User: Here is the target, a DUF1064 domain-containing protein from Burkholderiaceae: ERDRWIELSRQLAAGEISDLERQVVFVLAESVVIDGRKKPALRYIADFVYERDGNTVIEDVKGMVTREYRIKRHLMAVRGLQIVEIK

And here is the starting nanobody: QVQLQESGGGLVQAGGSLRLSCAVSGSFYNIRNMDWYRQAPGKQRELVASLKKKRGTSYADSVKGRFTITRDNAKNTVYLQMNSLKPEDTAVYYCHALTRDPYNPRVIYLYWGQGTQVTVSS

Backbone model:
């Protein structure tokens, strides 16, 4: 993640991308009551979000792909949001 | 709490024009992106046009020069002007918004409208 931050910061300074943000939280589902108990919103936290050529790019720097991540990646894709996975 | 409602779809002959509207109700603040997507039968939903608070507009290559996205802040409405329509533009068109939480701007909410059908006959 730190090495990717450095590279993206260089691209930002060079004007190749814009609006670089870190640790961006996407709300995948609102909080809801289940069996009388309020369950918190489901969230995906992207490592980086920025704009390139008029497109929003959502990046995740991956060491391991967990089951939780695969579910959230699926939910992002259903919503039309593709995640760029950086090794 | 944002609600998106599309209108303006319908049947039109090839070469014709339509203007789609996306009325935004609730909090109009902190919109990061207002987008139009479309989905034809048997195809994946695709981004058609995007309007960003800071960066202006962008378009898919397939519609560039024919479609224009605009915003009317007084009416809290985003438009998609579609000119020179082709049968391959036939799809359900969806309005889509990414909004920021007003108290925690790192938090983004996603909203979709219900869609409006555009049918272009040859």
């Amino acid at each position: 993640e730190r090495d990717r931050w450095i590279e993206l910061s260089r691209q930002l300074a060079a004007g190749e991308i814009s609006d670089l943000e870190r640790q961006v939280v996407f709300v995948l589902a609102e909080s809801v009551v289940i069996d009388g108990r309020k369950k918190p919103a489901l969230r995906y936290i992207a490592d980086f979000v920025y704009e390139r050529d008029g497109n929003t790019v959502i990046e995740d720097v991956k060491g391991m792909v967990t089951r939780e991540y695969r579910i959230k990646r699926h939910l992002m894709a259903v919503r039309g949001l593709q995640i760029v996975e950086i090794k | 709490q944002v609600q998106l409602q599309e209108s303006g779809g319908g049947l039109v002959q090839a070469g014709g024009s339509l203007r789609l509207s996306c009325a935004v109700s609730g909090s109009f603040y902190n919109i990061r992106n207002m987008d139009w997507y479309r989905q034809a039968p048997g195809k994946q939903r695709e981004l058609v046009a995007s309007l960003k608070k800071k960066r202006g507009t962008s378009y898919a290559d397939s519609v560039k020069g024919r479609f224009t996205i605009t915003r009317d802040n007084a009416k809290n409405t985003v438009y998609l002007q579609m000119n020179s329509l082709k049968p391959e533009d036939t799809a359900v068109y969806y309005c889509h918004a990414l909004t920021r939480d007003p108290y925690n701007p790192r938090v983004i909410y996603l909203y979709w409208g219900q869609g409006t059908q555009v049918t272009v006959s040859s």

Where do they meet?

Model: The site spans target strand residues V24 to V27, acidic E21 and E51, the turn around G54, and R79 and L81 near a helix end. Numbering is sequential along each chain, with no antibody scheme. All structures and binding outcomes here are computed predictions, not measurements.

User: The first round changes the binder's K to L at position 52, R to N at 100 and V to I at 107. K52 and R100 form salt bridges with target E51 and E21 respectively, and V107 touches target V25. How does affinity compare with the start?

Model: It is predicted to fall far short. No reliable pose emerges, so the loss cannot be traced to one change.

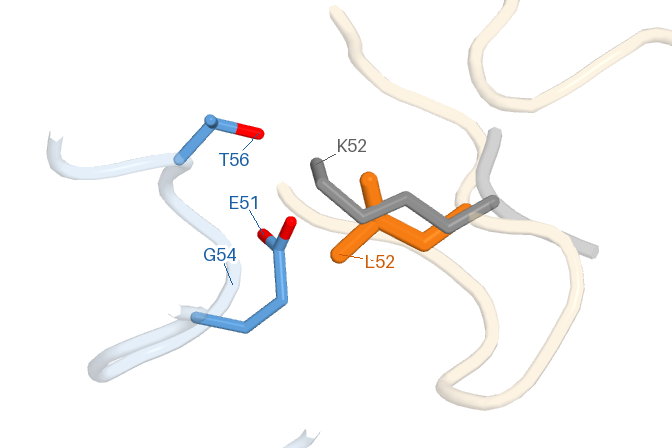
K to L at position 52 near target E51, G54 and T56, with the old side chain gray, the new orange and the target blue. The close-ups each come from a single predicted structure, whose polar contacts are dashed; only those that persist from model to model count as bonds in the text.

User: Next come R to N at position 55, S to Q at 58 and R to M at 106, which hydrogen-bond to target S18, G54 and V25 respectively. Is that bad news for binding?

Model: Yes, predicted binding suffers. M106 keeps the backbone bond and meets target Q23, but N55 and Q58 lose their bonds, as does N33. Thinner polar contact may be responsible.

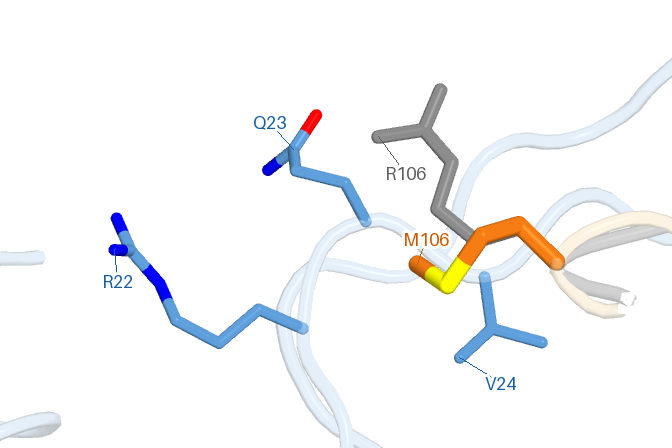
R to M at position 106, with target R22, Q23 and V24.

User: Take N to Q at position 33, K to G at 52 and R to G at 55, whose main target partners are T56, E51 and S18. Does this outperform the start?

Model: No, it is predicted to underperform. Q33 bonds with target T56, but the glycines give up the salt bridge to target E51 and the bond to S18, and may loosen CDR2.

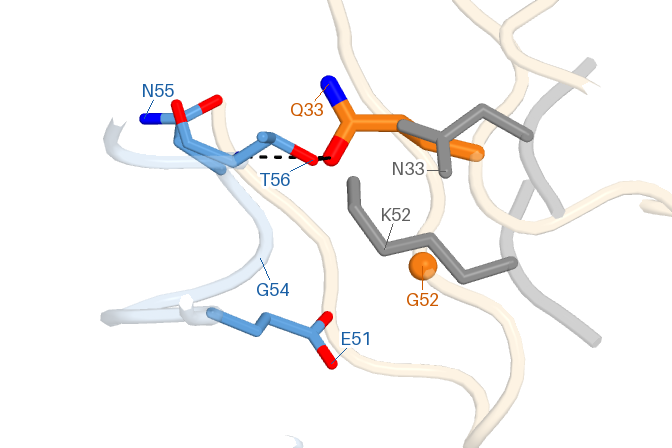
N to Q at position 33 and K to G at 52, with target E51 and T56.

User: How does R to F at position 32 with V to A at 107 compare? R32 pairs with target E21 and E51, while V107 rests on target V25.

Model: Modelled binding is far weaker, with no dependable pose. Phenylalanine cannot replace arginine's charge beside two glutamates, a plausible cause that this pair doesn't isolate.

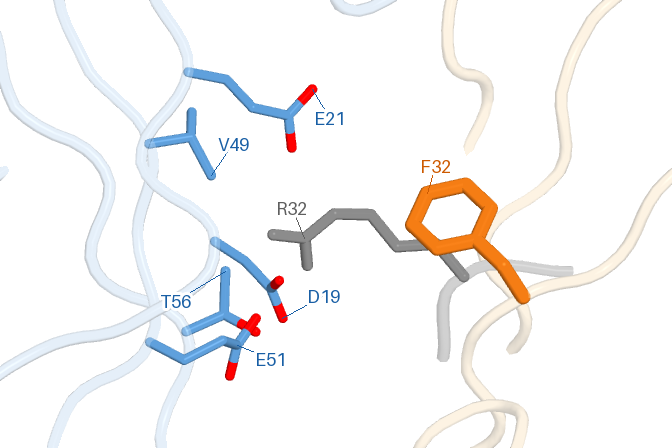
R to F at position 32, overlaid on the earlier pose, with target E21 and E51.

User: Now K to N at position 54, R to N at 55 and I to M at 108. K54 grazes target D19, R55 bonds to target S18, and I108 lies against target V24 and F26. Does binding suffer?

Model: Yes, it is predicted to drop. M108 keeps isoleucine's contacts, but neither asparagine holds the target, and K52 loses its salt bridge. The cost may lie in CDR2.

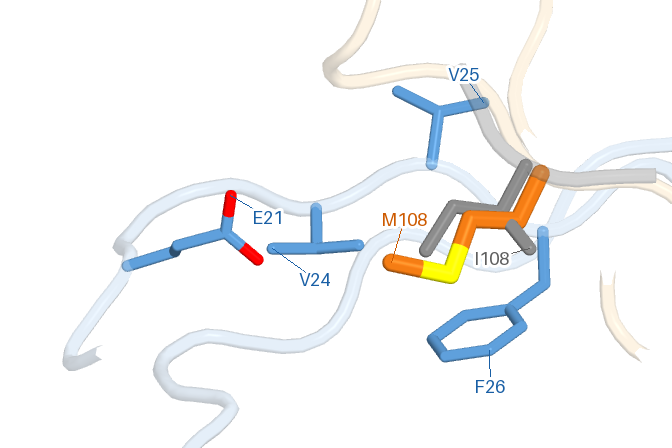
I to M at position 108, with target V24, V25 and F26.

User: Consider R to S at position 100, V to I at 107 and L to I at 110. R100 pairs with target E21, V107 meets target V25, and L110 nestles against target F26, R79 and L81. Does this outperform the start?

Model: Yes, in the prediction, and it becomes the current lead. I110 keeps the same partners and L98 gains target L81, although S100 and I107 make little contact and R32 lets go of target E51. Better nonpolar fit may outweigh the lost salt bridges.

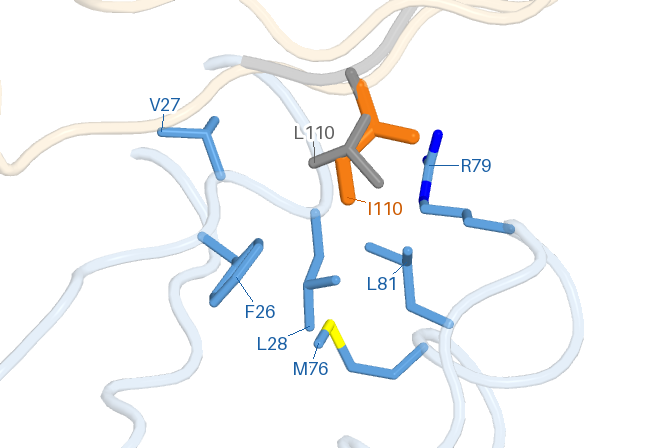
L to I at position 110, with target F26, R79 and L81.

User: How do R to K at position 55, R to L at 106 and I to L at 110 compare with the current lead? R55 brushes target S18 and D19, R106 bonds to target V25's backbone, and I110 touches target F26, R79 and L81.

Model: Expected affinity falls far short. K55 bonds to target S18, L106 keeps the backbone bond and meets target E21, and L110 retains the same partners. These contacts don't explain so large a drop.

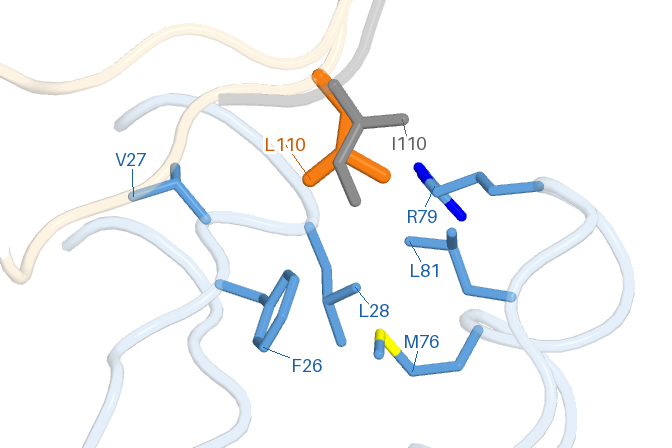
I to L at position 110, with target F26, R79 and L81.

User: Is there harm in N to M at position 33, K to Y at 52 and I to M at 108? N33 bonds to target T56, K52 to target E51 and G54, and I108 covers target V24 and F26.

Model: Yes, computed binding suffers badly, and the pose is uncertain. Bulkier residues at 33 and 52 might crowd this polar patch.

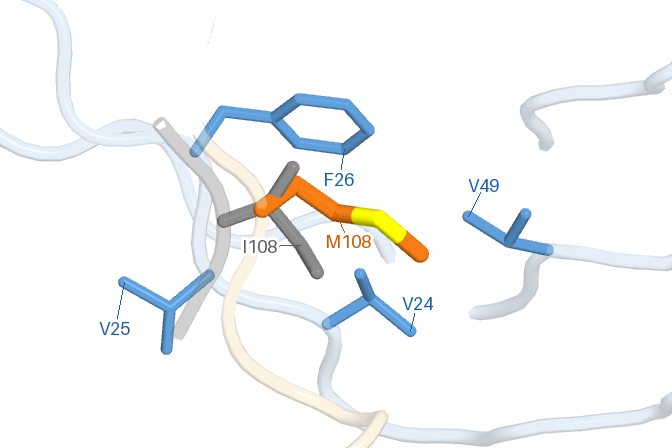
I to M at position 108, with target V24, F26 and V49.

User: Try K to R at position 52, R to P at 106 and I to L at 110, which contact target E51, V25 and the L81 patch respectively. Does that beat the current lead?

Model: No, it is predicted to do far worse, with no settled pose. Proline lacks a backbone NH and could disrupt pairing with the target strand.

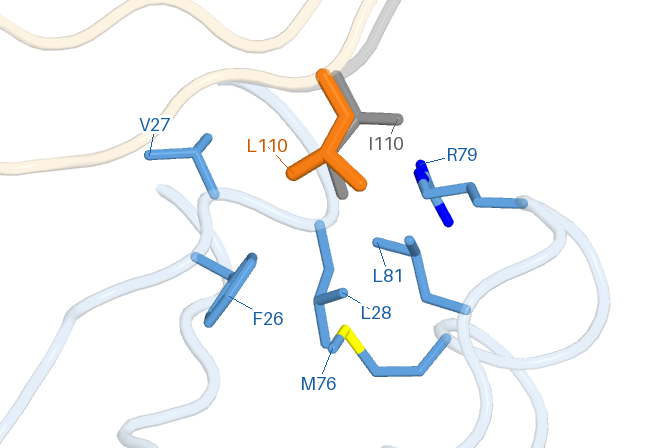
I to L at position 110, beside target F26, R79 and L81.

User: How do R to I at position 32, R to K at 55 and L to H at 98 compare? R32 pairs with target E21, R55 skims target S18 and D19, and L98 touches target L81.

Model: Predicted affinity is far lower, and no pose is trustworthy. Removing both a salt bridge and a nonpolar contact may be the reason.

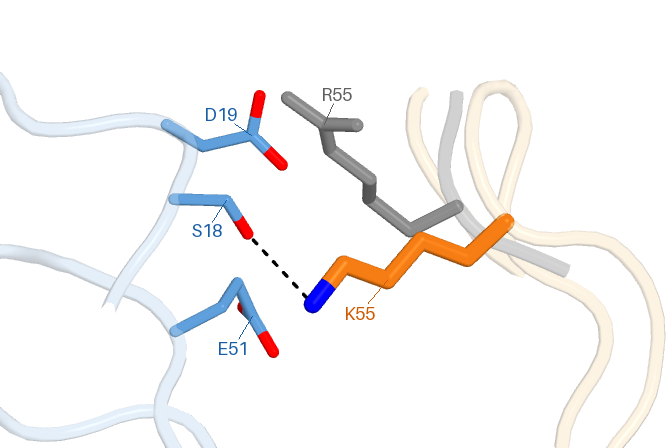
R to K at position 55, with target S18, D19 and E51.

User: Is R to G at position 32 with K to E at 52 bad news? The old residues form salt bridges with target E21 and E51 respectively.

Model: Yes, modelled binding falls steeply. G32 makes no lasting contact, and E52 bonds to target T56 but sits near target E51. Repulsion probably compounds the lost bridges.

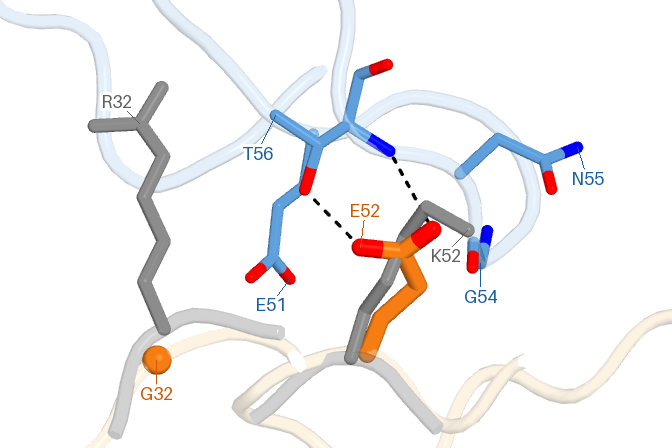
K to E at position 52 and R to G at 32 near target E51 and T56, with the old binder overlaid on the new pose.

User: Does I to P at position 107 with Y to S at 109 outperform the current lead? I107 grazes target V25 and V27, and Y109 leans on that V27.

Model: No, it is expected to underperform greatly, and its placement is unclear. Proline may distort the paired strand, while serine offers little packing surface.

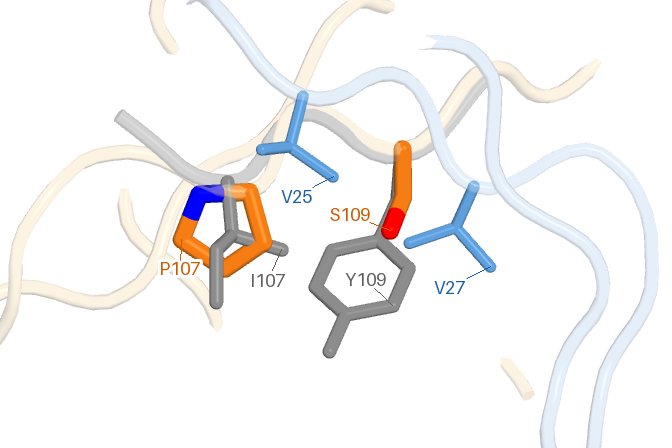
I to P at position 107 and Y to S at 109, overlaid on the earlier pose, with target V25 and V27.

User: Where do R to A at position 55, I to F at 108 and I to W at 110 leave affinity? R55 skims target S18 and D19, while the isoleucines cover target V24, F26, R79 and L81.

Model: Far below the current lead in the prediction, without a credible pose. The aromatic rings may be too large for this surface.

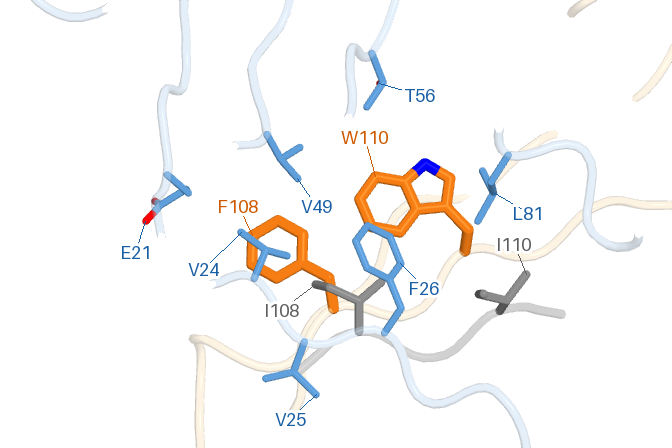
I to W at position 110 and I to F at 108, with target V24, F26 and L81.

User: Does N to L at position 30 with K to N at 52 hurt? N30 has no stable partner, and K52 bonds to target E51 and G54.

Model: No, predicted binding rises, and both changes join the current lead. L30 stays unengaged, while N52 hydrogen-bonds to target E51. Y37 gains target G80 and K54 pairs with target D19, though W112 loses a bond to target R79. The binder may settle more favorably overall.

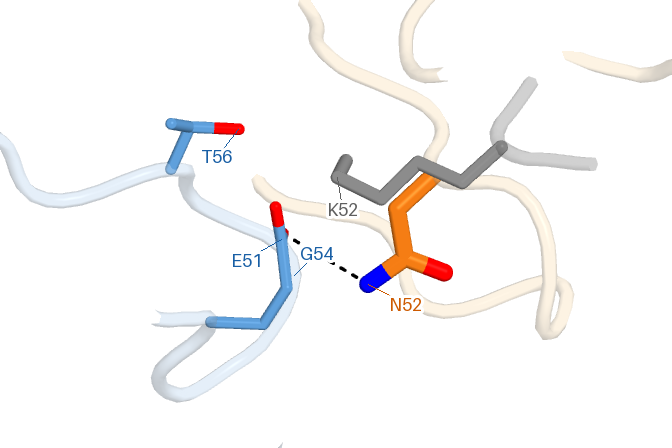
K to N at position 52, with target E51, G54 and T56.

User: How do N to D at position 52, T to E at 57 and I to V at 108 compare? N52 bonds to target E51, T57 brushes target D53 and G54, and I108 covers target V24 and F26.

Model: Computed affinity falls short. D52 puts negative charge beside target E51, E57 finds no partner, and V108 loses target V24. Repulsion and reduced packing could both contribute.

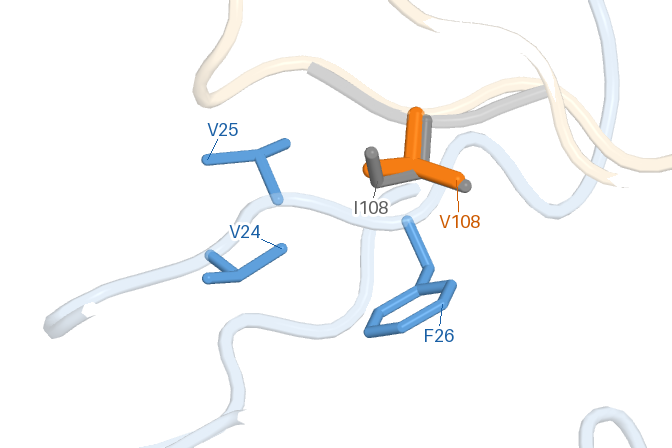
I to V at position 108, with target V24, V25 and F26.

User: Take N to L at position 52, R to G at 55 and G to S at 56. N52 bonds to target E51, R55 is now unengaged, and G56 grazes target G54. Does this outperform the current lead?

Model: Yes, it is predicted to, and all three are kept. L52 rests against target E51 and G54, G55 and S56 add no contacts, and S58 bonds to target G54's backbone. Leucine also appeared in the first round's losing variant, so its value probably depends on the accompanying changes.

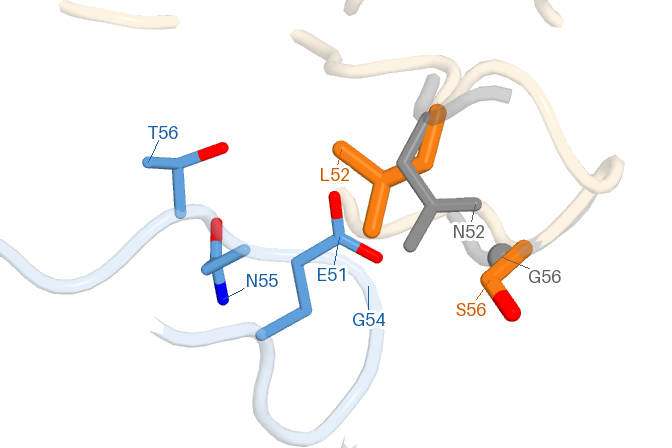
N to L at position 52 and G to S at 56, with target E51 and G54.

User: Which design is best overall?

Model: This one, predicted to bind far better than the start: QVQLQESGGGLVQAGGSLRLSCAVSGSFYLIRNMDWYRQAPGKQRELVASLLKKGSTSYADSVKGRFTITRDNAKNTVYLQMNSLKPEDTAVYYCHALTSDPYNPRIIYIYWGQGTQVTVSS

It carries L30, L52, G55, S56, S100, I107 and I110.

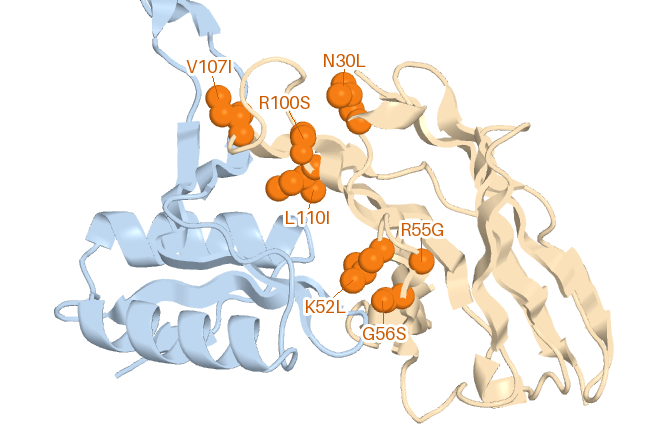
The final complex, with the target pale blue, the binder pale orange and changed side chains as orange spheres.

User: What does this target want from a binder?

Model: The predictions favor a CDR3 whose backbone at 106 and 108 pairs with target V25 and V27. Medium-sized nonpolar side chains at 98, 108 and 110 cover target V24, F26 and L81, flanked by aromatic Y109 on target V27 and by Y37 and W112 around target G80.

They also favor positive charge at 32 and 54, facing target E21 and D19, a neutral leucine or asparagine at 52, and a small hydrogen-bonding residue at 58.

They disfavor losing R32, acidic residues at 52, prolines at 106 or 107, and large aromatics at 108 and 110. Every round combines changes, so each preference remains an inference.